Mutational analysis of a minibinder against a Pseudomonadota response regulator

The target is a response regulator from Pseudomonadota, possibly a single domain of the protein.

Target sequence: MTTNHTLLVVEDDEPKLRSIIGFLSEIVRRDIAIVSAESLTSAVSVLSSTNVVFVVVDMSIPTFDLTKDRRGGGPPQGFGGADILRFIDSETETTKSVVLTQYEEFVLRQGDMRRDPRGLEEALRSELDDRFFGVIHYAGQHGAWRQSLKEILERLALTEPI

Starting binder sequence: DDDDDDSEEERRARREVRRALNRKYIALLLEAEELARADEANARRFDRVRRRAQARGPEGPFEEFVRNRLEAIEDLEELIEFIREQRR

The two are predicted to dock like this:
Amino acid sequence: MTTNHTLLVVEDDEPKLRSIIGFLSEIVRRDIAIVSAESLTSAVSVLSSTNVVFVVVDMSIPTFDLTKDRRGGGPPQGFGGADILRFIDSETETTKSVVLTQYEEFVLRQGDMRRDPRGLEEALRSELDDRFFGVIHYAGQHGAWRQSLKEILERLALTEPI
Amino acid sequence: DDDDDDSEEERRARREVRRALNRKYIALLLEAEELARADEANARRFDRVRRRAQARGPEGPFEEFVRNRLEAIEDLEELIEFIREQRR
Repeated sequence: MTTNHTLLVVEDDEPKLRSIIGFLSEIVRRDIAIVSAESLTSAVSVLSSTNVVFVVVDMSIPTFDLTKDRRGGGPPQGFGGADILRFIDSETETTKSVVLTQYEEFVLRQGDMRRDPRGLEEALRSELDDRFFGVIHYAGQHGAWRQSLKEILERLALTEPI
Repeated sequence: DDDDDDSEEERRARREVRRALNRKYIALLLEAEELARADEANARRFDRVRRRAQARGPEGPFEEFVRNRLEAIEDLEELIEFIREQRR
């Protein structure tokens, strides 16, 4: 049975999603389908129904798409993307991942502590296995994240050969 | 000398505990979401439980991680039971 390989991008901010998809479309192998999801639930659906080889995860994503009752809601959800990483770790054997997120999404309000990106990455590496490739800071459409992501994908042979 | 071997074994054991707790937590999170989606009041209850669970983050010592995951699991189990009782 021949299956298409999928690269999944989990991001609910449409401009950022388009920026990420646009870049990936330029560099990813032609035989890899690029698919997006906006929530934990939709990401799990893709992970469960297709052959996902790599996932780009934003930390600040919702569990599901209930929006009305949440407009005045609680504090920011800086670690929502971690649940996707945990699903990958526990329910897949070969799917690899990286976090691509903005600095302010690492702020932790519990105990009035704040975390920088390095502290979050270290914690995730202690929880997850080596299929997790770390945390990349997204600083806008044309930031250094493009090269960082490309280097990971090249090591995984997911980019155009030449 | 045996510290390196014990440390590696201890790291492996801790990773397996984290993985087991996360598997249970994620399974409950998805089940609670599915049950709560049908009713706005239950969706709000689920959102509060989810926000508490996610506010505790992945950072911290192993013992704090375990405590936080067990609390989230308990909260989700209580919510699931509450919703199921409504539907009896």

All structures and effects described here are computed predictions, and none has been confirmed by experiment.

1. R18→Q would seem to lower predicted affinity for the target. In the starting design, R18 of the binder's first helix lies against target E127, whereas the variant has no reliably modelled binding position. A long, positive side chain may suit this acidic neighbor better than a shorter, neutral one. The starting design remains the running best.

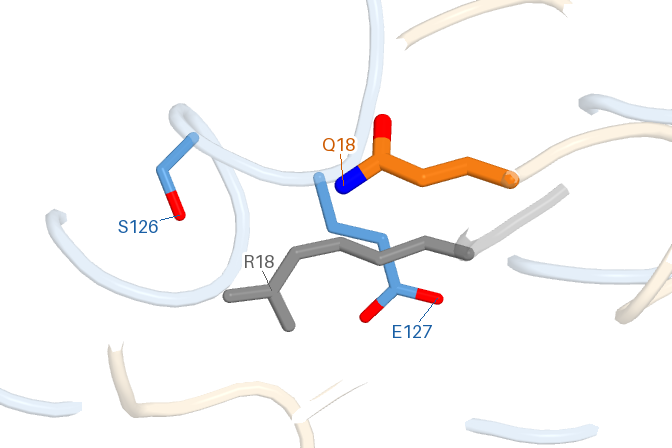
R18→Q near target S126 and E127, with the old side chain in gray, the new one in orange and target residues in blue. Here and below, any dashes link polar atoms that lie close in one sampled model; the text goes by what most predictions agree on, which may be fewer bonds.

2. R51→A/P58→F likely scores about the same as the running best. Position 51, in the binder's second helix, only grazes the target with either side chain. In the following loop, P58 rests on target F79, L120 and L124. The binder shifts, and F58 meets target A82, R86, L124 and E127, perhaps trading one set of contacts for a comparable one. Neither mutation is kept.

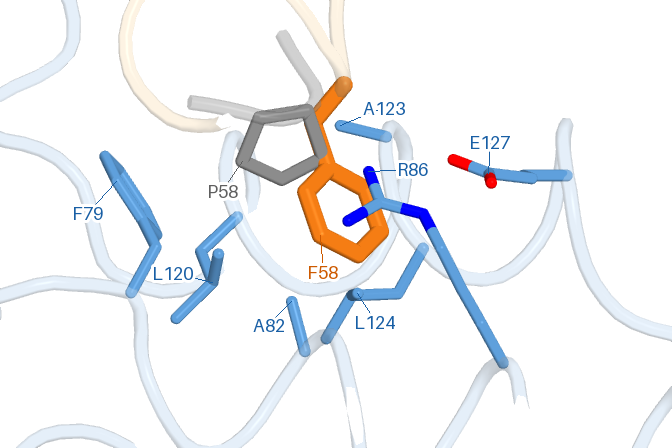
P58→F among target F79, A82, R86, L120, L124 and E127.

3. With I26→N/E59→K, predicted binding weakens sharply. Binder I26, in the first helix, sits against target D83 and F87, and loop residue E59 against target R115 and A123. The variant cannot be placed with confidence. Losing a nonpolar partner for the target's phenylalanine and reversing a charge beside its arginine are both plausible costs. The pair is dropped.

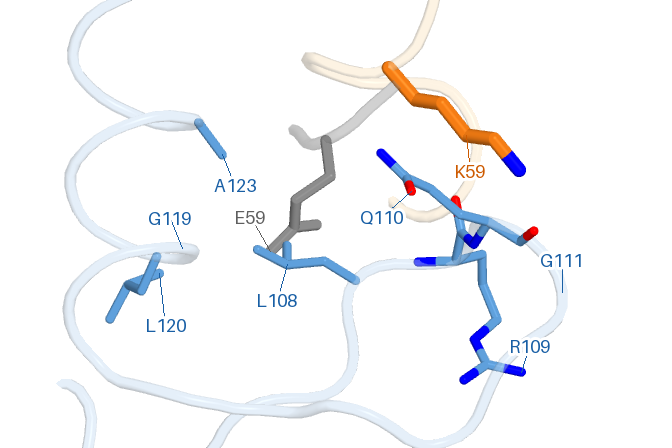
E59→K near target R109, Q110, L120 and A123.

4. R23→L/I26→E appears to leave predicted affinity far lower and is discarded. Binder R23 forms a salt bridge with target E91 and a hydrogen bond to the backbone of target S90, neither of which a leucine side chain can make. Glutamate at 26 would bring a negative charge close to target D83. No dependable complex emerges, and either change could be responsible.

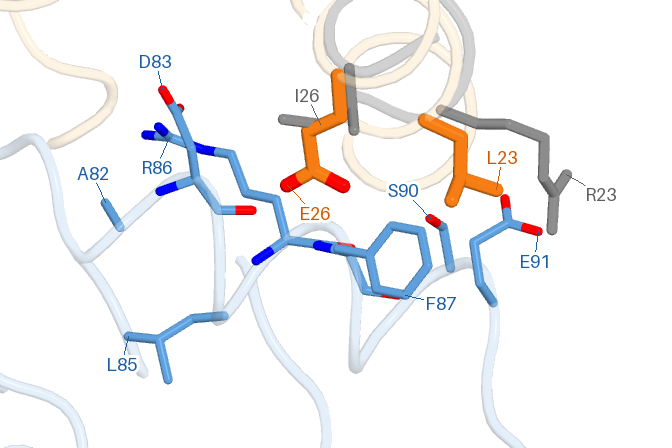
R23→L/I26→E near target D83, F87, S90 and E91, with the variant laid onto the earlier design's pose.

5. The interface score for R19→Y is likely much worse than that of the running best. Binder R19 touches target S90 and donates a hydrogen bond to the backbone of target D89, although it lies near the like charge of target R131. With tyrosine, the binder's placement becomes uncertain, suggesting that arginine's reach and polar contacts outweigh any repulsion. R19 stays.

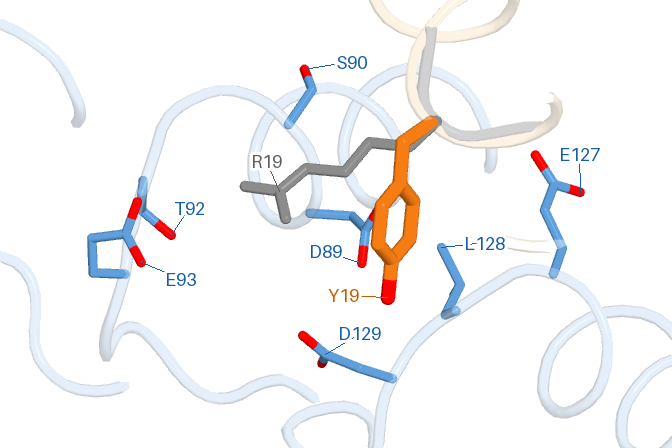
R19→Y near target D89, S90 and D129, with the variant laid onto the earlier design's pose.

6. With N22→W/A43→W/F65→N, binding is predicted to weaken. Binder N22 lies against target R86 and hydrogen-bonds to target E127, which F65 of the third helix also touches. A43 has no consistent partner. The model settles on no clear arrangement, so crowding by tryptophan cannot be distinguished from loss of the existing contacts. None of the three is retained.

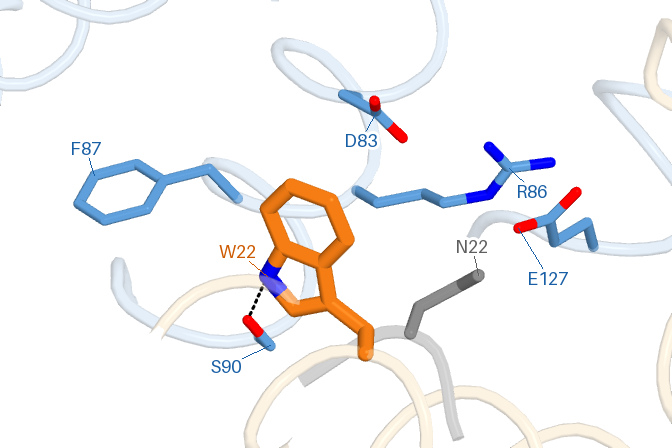
N22→W near target D83, R86, F87, S90 and E127.

7. A43→L would seem to raise predicted affinity. Leucine reaches from the binder's second helix to target F64, where alanine made no lasting contact, and probably helps by covering that aromatic ring. Binder Q54 also gains a backbone hydrogen bond with target F79 and contact with target G80, while binder E33 leaves target F64. This variant becomes the running best.

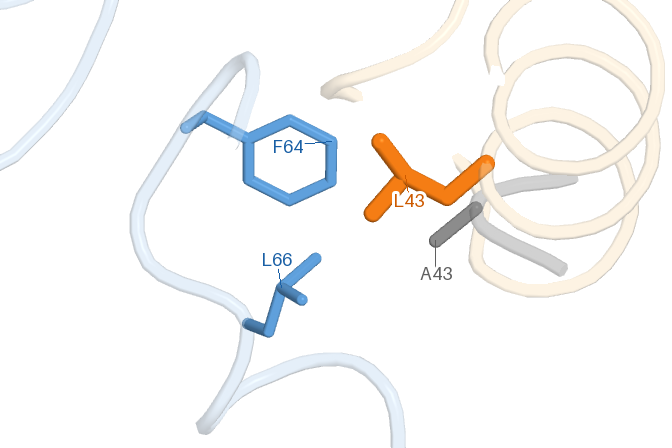
A43→L beside target F64 and L66.

8. G57→S/P58→G/R69→K likely scores below the running best. Binder P58 covers target F79, L120, A123 and L124, but glycine only brushes A123. Position 57 remains marginal, and K69 is still near the positive charge of target R86. The binder moves, losing hydrogen bonds from its Y25 and Q54. Uncovering the nonpolar patch is a plausible, though not isolated, cause. The set is rejected.

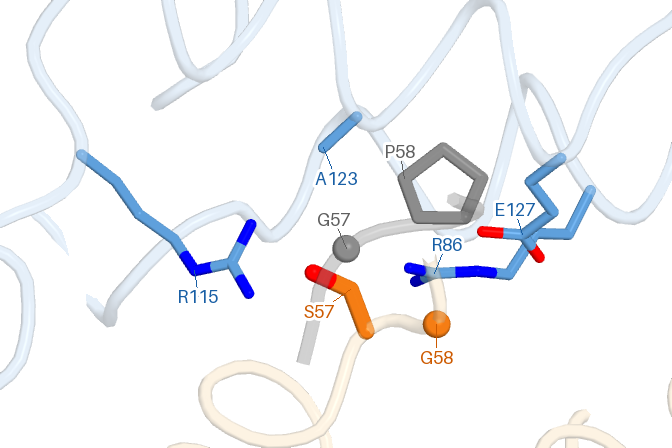
G57→S/P58→G near target R86, R115, A123 and E127, with the old binder laid onto the new pose.

9. With R15→A, modelled binding weakens greatly. Binder R15, in the first helix, hydrogen-bonds to the backbone of target L128, whereas alanine holds no stable contact. Binder Q54 also loses its hold on target F79 and G80. The arginine may anchor this end of the helix, and it is retained.

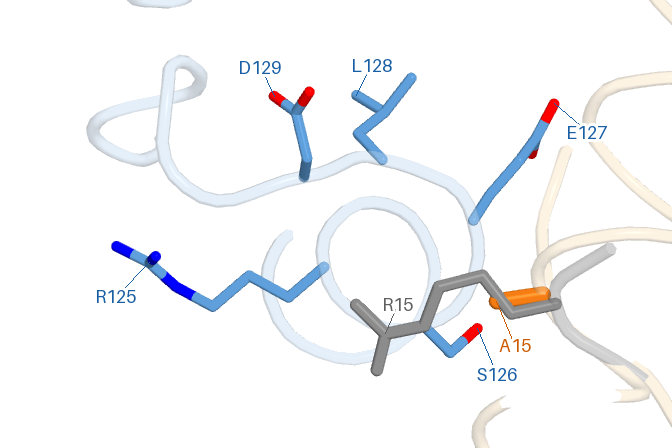
R15→A near target E127, L128 and D129.

10. R50→Y/E59→V/G60→T appears to leave predicted affinity higher. Binder Y50 lies against target T63, as arginine did, and T60 stays clear of the target. Where E59 met target G119 and A123, valine meets L120, A123 and L124, a good chemical match that may contribute. The binder shifts and its Y25 disengages from target D83. No mutation can be credited alone, and all three enter the running best.

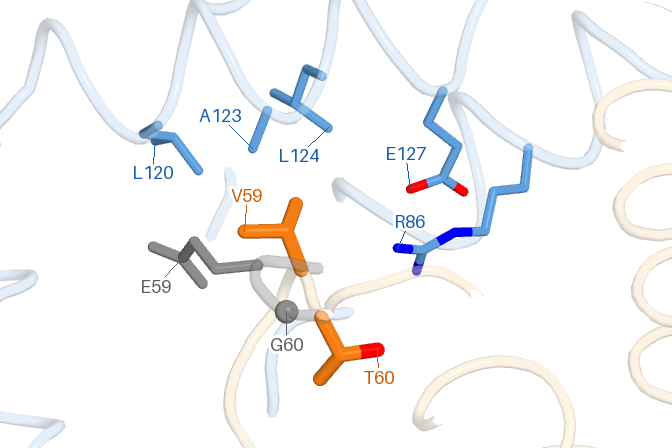
E59→V/G60→T near target L120, A123 and L124, with the old binder laid onto the new pose.

11. The interface score for R18→Y/P58→A is likely worse than that of the running best. Binder Y18 still touches target E127 but lacks the complementary charge. A58 keeps proline's contact with target F79 and its backbone hydrogen bond to target R86, yet no longer reaches target M59 or F106. Either loss could matter, and both mutations are set aside.

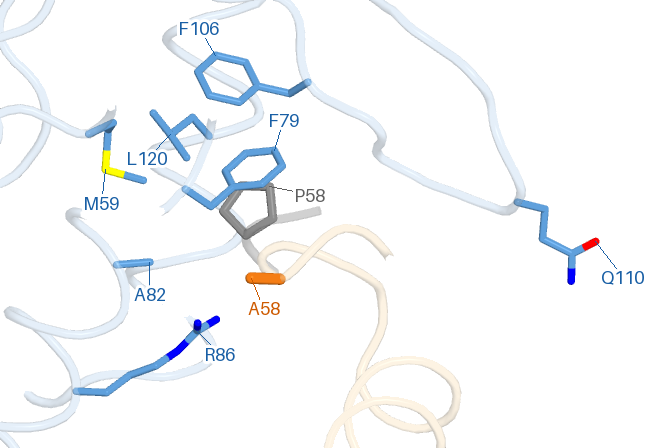
P58→A among target M59, F79, R86 and F106.

12. With R23→K, predicted binding weakens. Lysine still touches target E91 but loses both the salt bridge to it and the hydrogen bond to the backbone of target S90. Preserving the charge seems insufficient here, perhaps because arginine's longer, forked side chain serves both partners at once. The running best is unchanged.

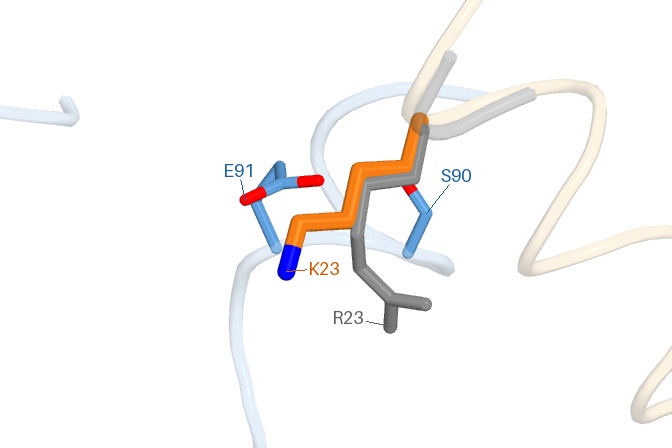
R23→K beside target S90 and E91.

13. E40→L/F46→L would seem to lower predicted affinity substantially. In the binder's second helix, E40 only skims target R70, while F46 lies against target T63 and F64. The variant yields no trustworthy binding geometry. Loss of the aromatic ring is the more obvious suspect, although the two changes are not separated. Neither is carried forward.

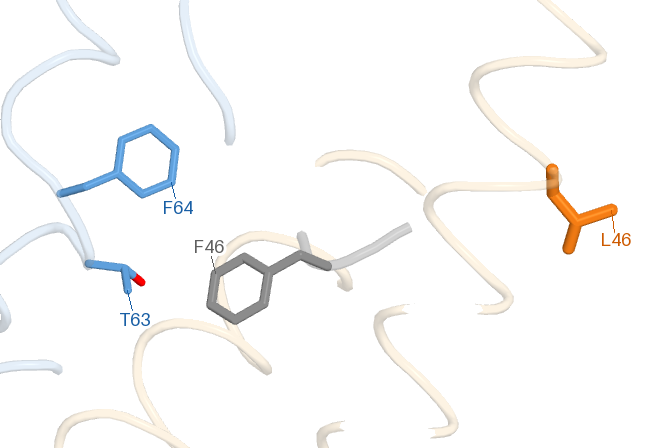
F46→L beside target T63 and F64, with the variant laid onto the earlier design's pose.

14. L30→Q likely scores worse than the running best. Binder L30, in the first helix, contacts target T41 and V44, and glutamine keeps only V44. Binder R15 gains salt bridges to target D89 and D129, while binder R19 loses its bridge to D129. A polar amide probably suits this largely nonpolar spot poorly, and leucine stays.

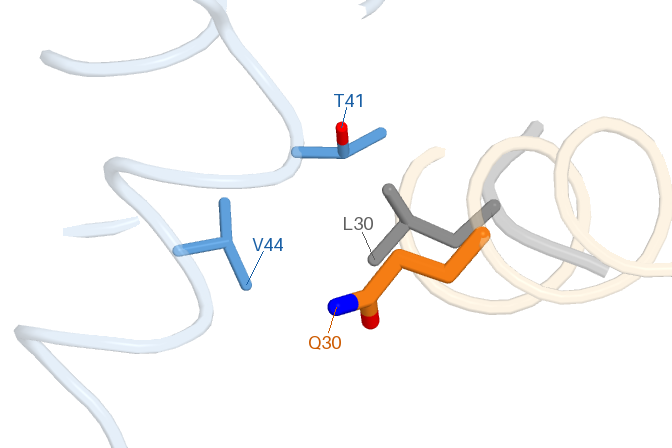
L30→Q beside target T41 and V44.

15. With N22→L/R23→K, binding is expected to weaken markedly. Binder L22 touches target R86 as asparagine did, but K23 scarcely reaches target E91. The binder shifts, and its R19 loses salt bridges to target D89 and D129. The decline exceeds that for R23→K alone, suggesting an added cost from leucine in these polar surroundings. The pair is not adopted.

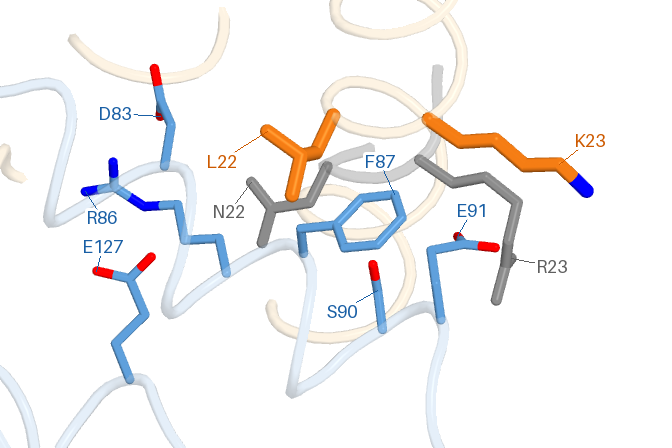
N22→L/R23→K near target R86, S90, E91 and E127.

16. R23→K/P58→F appears to raise predicted affinity. Binder K23 holds the salt bridge to target E91 this time, though not the hydrogen bond to target S90. F58 keeps proline's contacts with target M59 and F79, gives up target F106 and the hydrogen bond to target R86, and adds target A82, L120, A123 and L124. Since R23→K alone is unfavorable on the same background, phenylalanine probably supplies the gain by filling this nonpolar pocket. Its neutral showing in variant 2, on another background and with R51→A, suggests that context matters. Both mutations are kept.

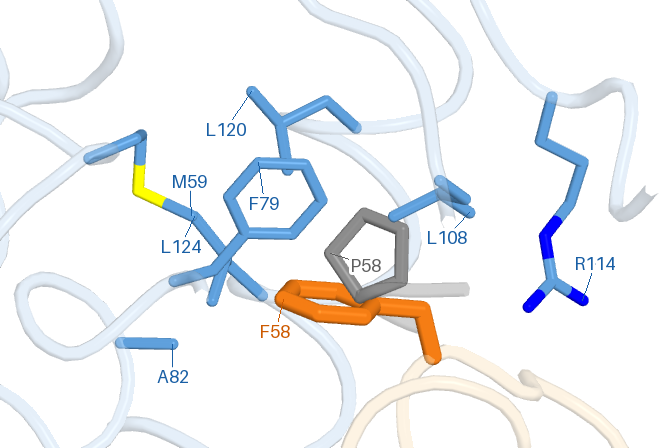
P58→F among target M59, F79, A82, L120 and L124, with the old binder laid onto the new pose.

Variant 16 is the best design overall. It carries R23→K/A43→L/R50→Y/P58→F/E59→V/G60→T, has a confidently modelled interface and is predicted to bind far better than the starting design.

Final binder sequence: DDDDDDSEEERRARREVRRALNKKYIALLLEAEELARADEANLRRFDRVYRRAQARGFVTPFEEFVRNRLEAIEDLEELIEFIREQRR

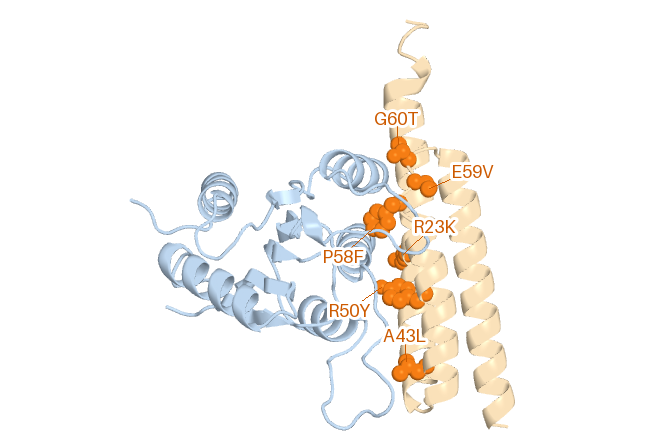
The final complex, with the target in pale blue, the binder in pale orange and side chains that differ from the start as orange spheres.

Against this target, the predictions favor long, positive side chains along the binder's first helix: arginine at 15, 18 and 19, facing target D89, E127 and D129, and a residue at 23 that can form a salt bridge with target E91. Arginine does better there in the direct comparison, while lysine serves alongside F58. Binder N22 provides a small polar partner for target R86 and E127.

The predictions also favor nonpolar side chains at three sites. Binder I26 and L30 cover target F87, L40 and V44. Binder L43 and F46 meet target F64, T63 and P76, with Y50 nearby hydrogen-bonding to target D83. Binder F58 occupies the pocket around target M59, F79, L120 and L124.

The clearest changes to avoid, each unfavorable alone in the predictions, are removing arginine from binder positions 15, 18 or 19 and placing glutamine at 30. Polar residues at 26, bulky nonpolar residues at 22, and smaller side chains at 46 or 58 also appear disfavored, though each is tested only alongside other mutations.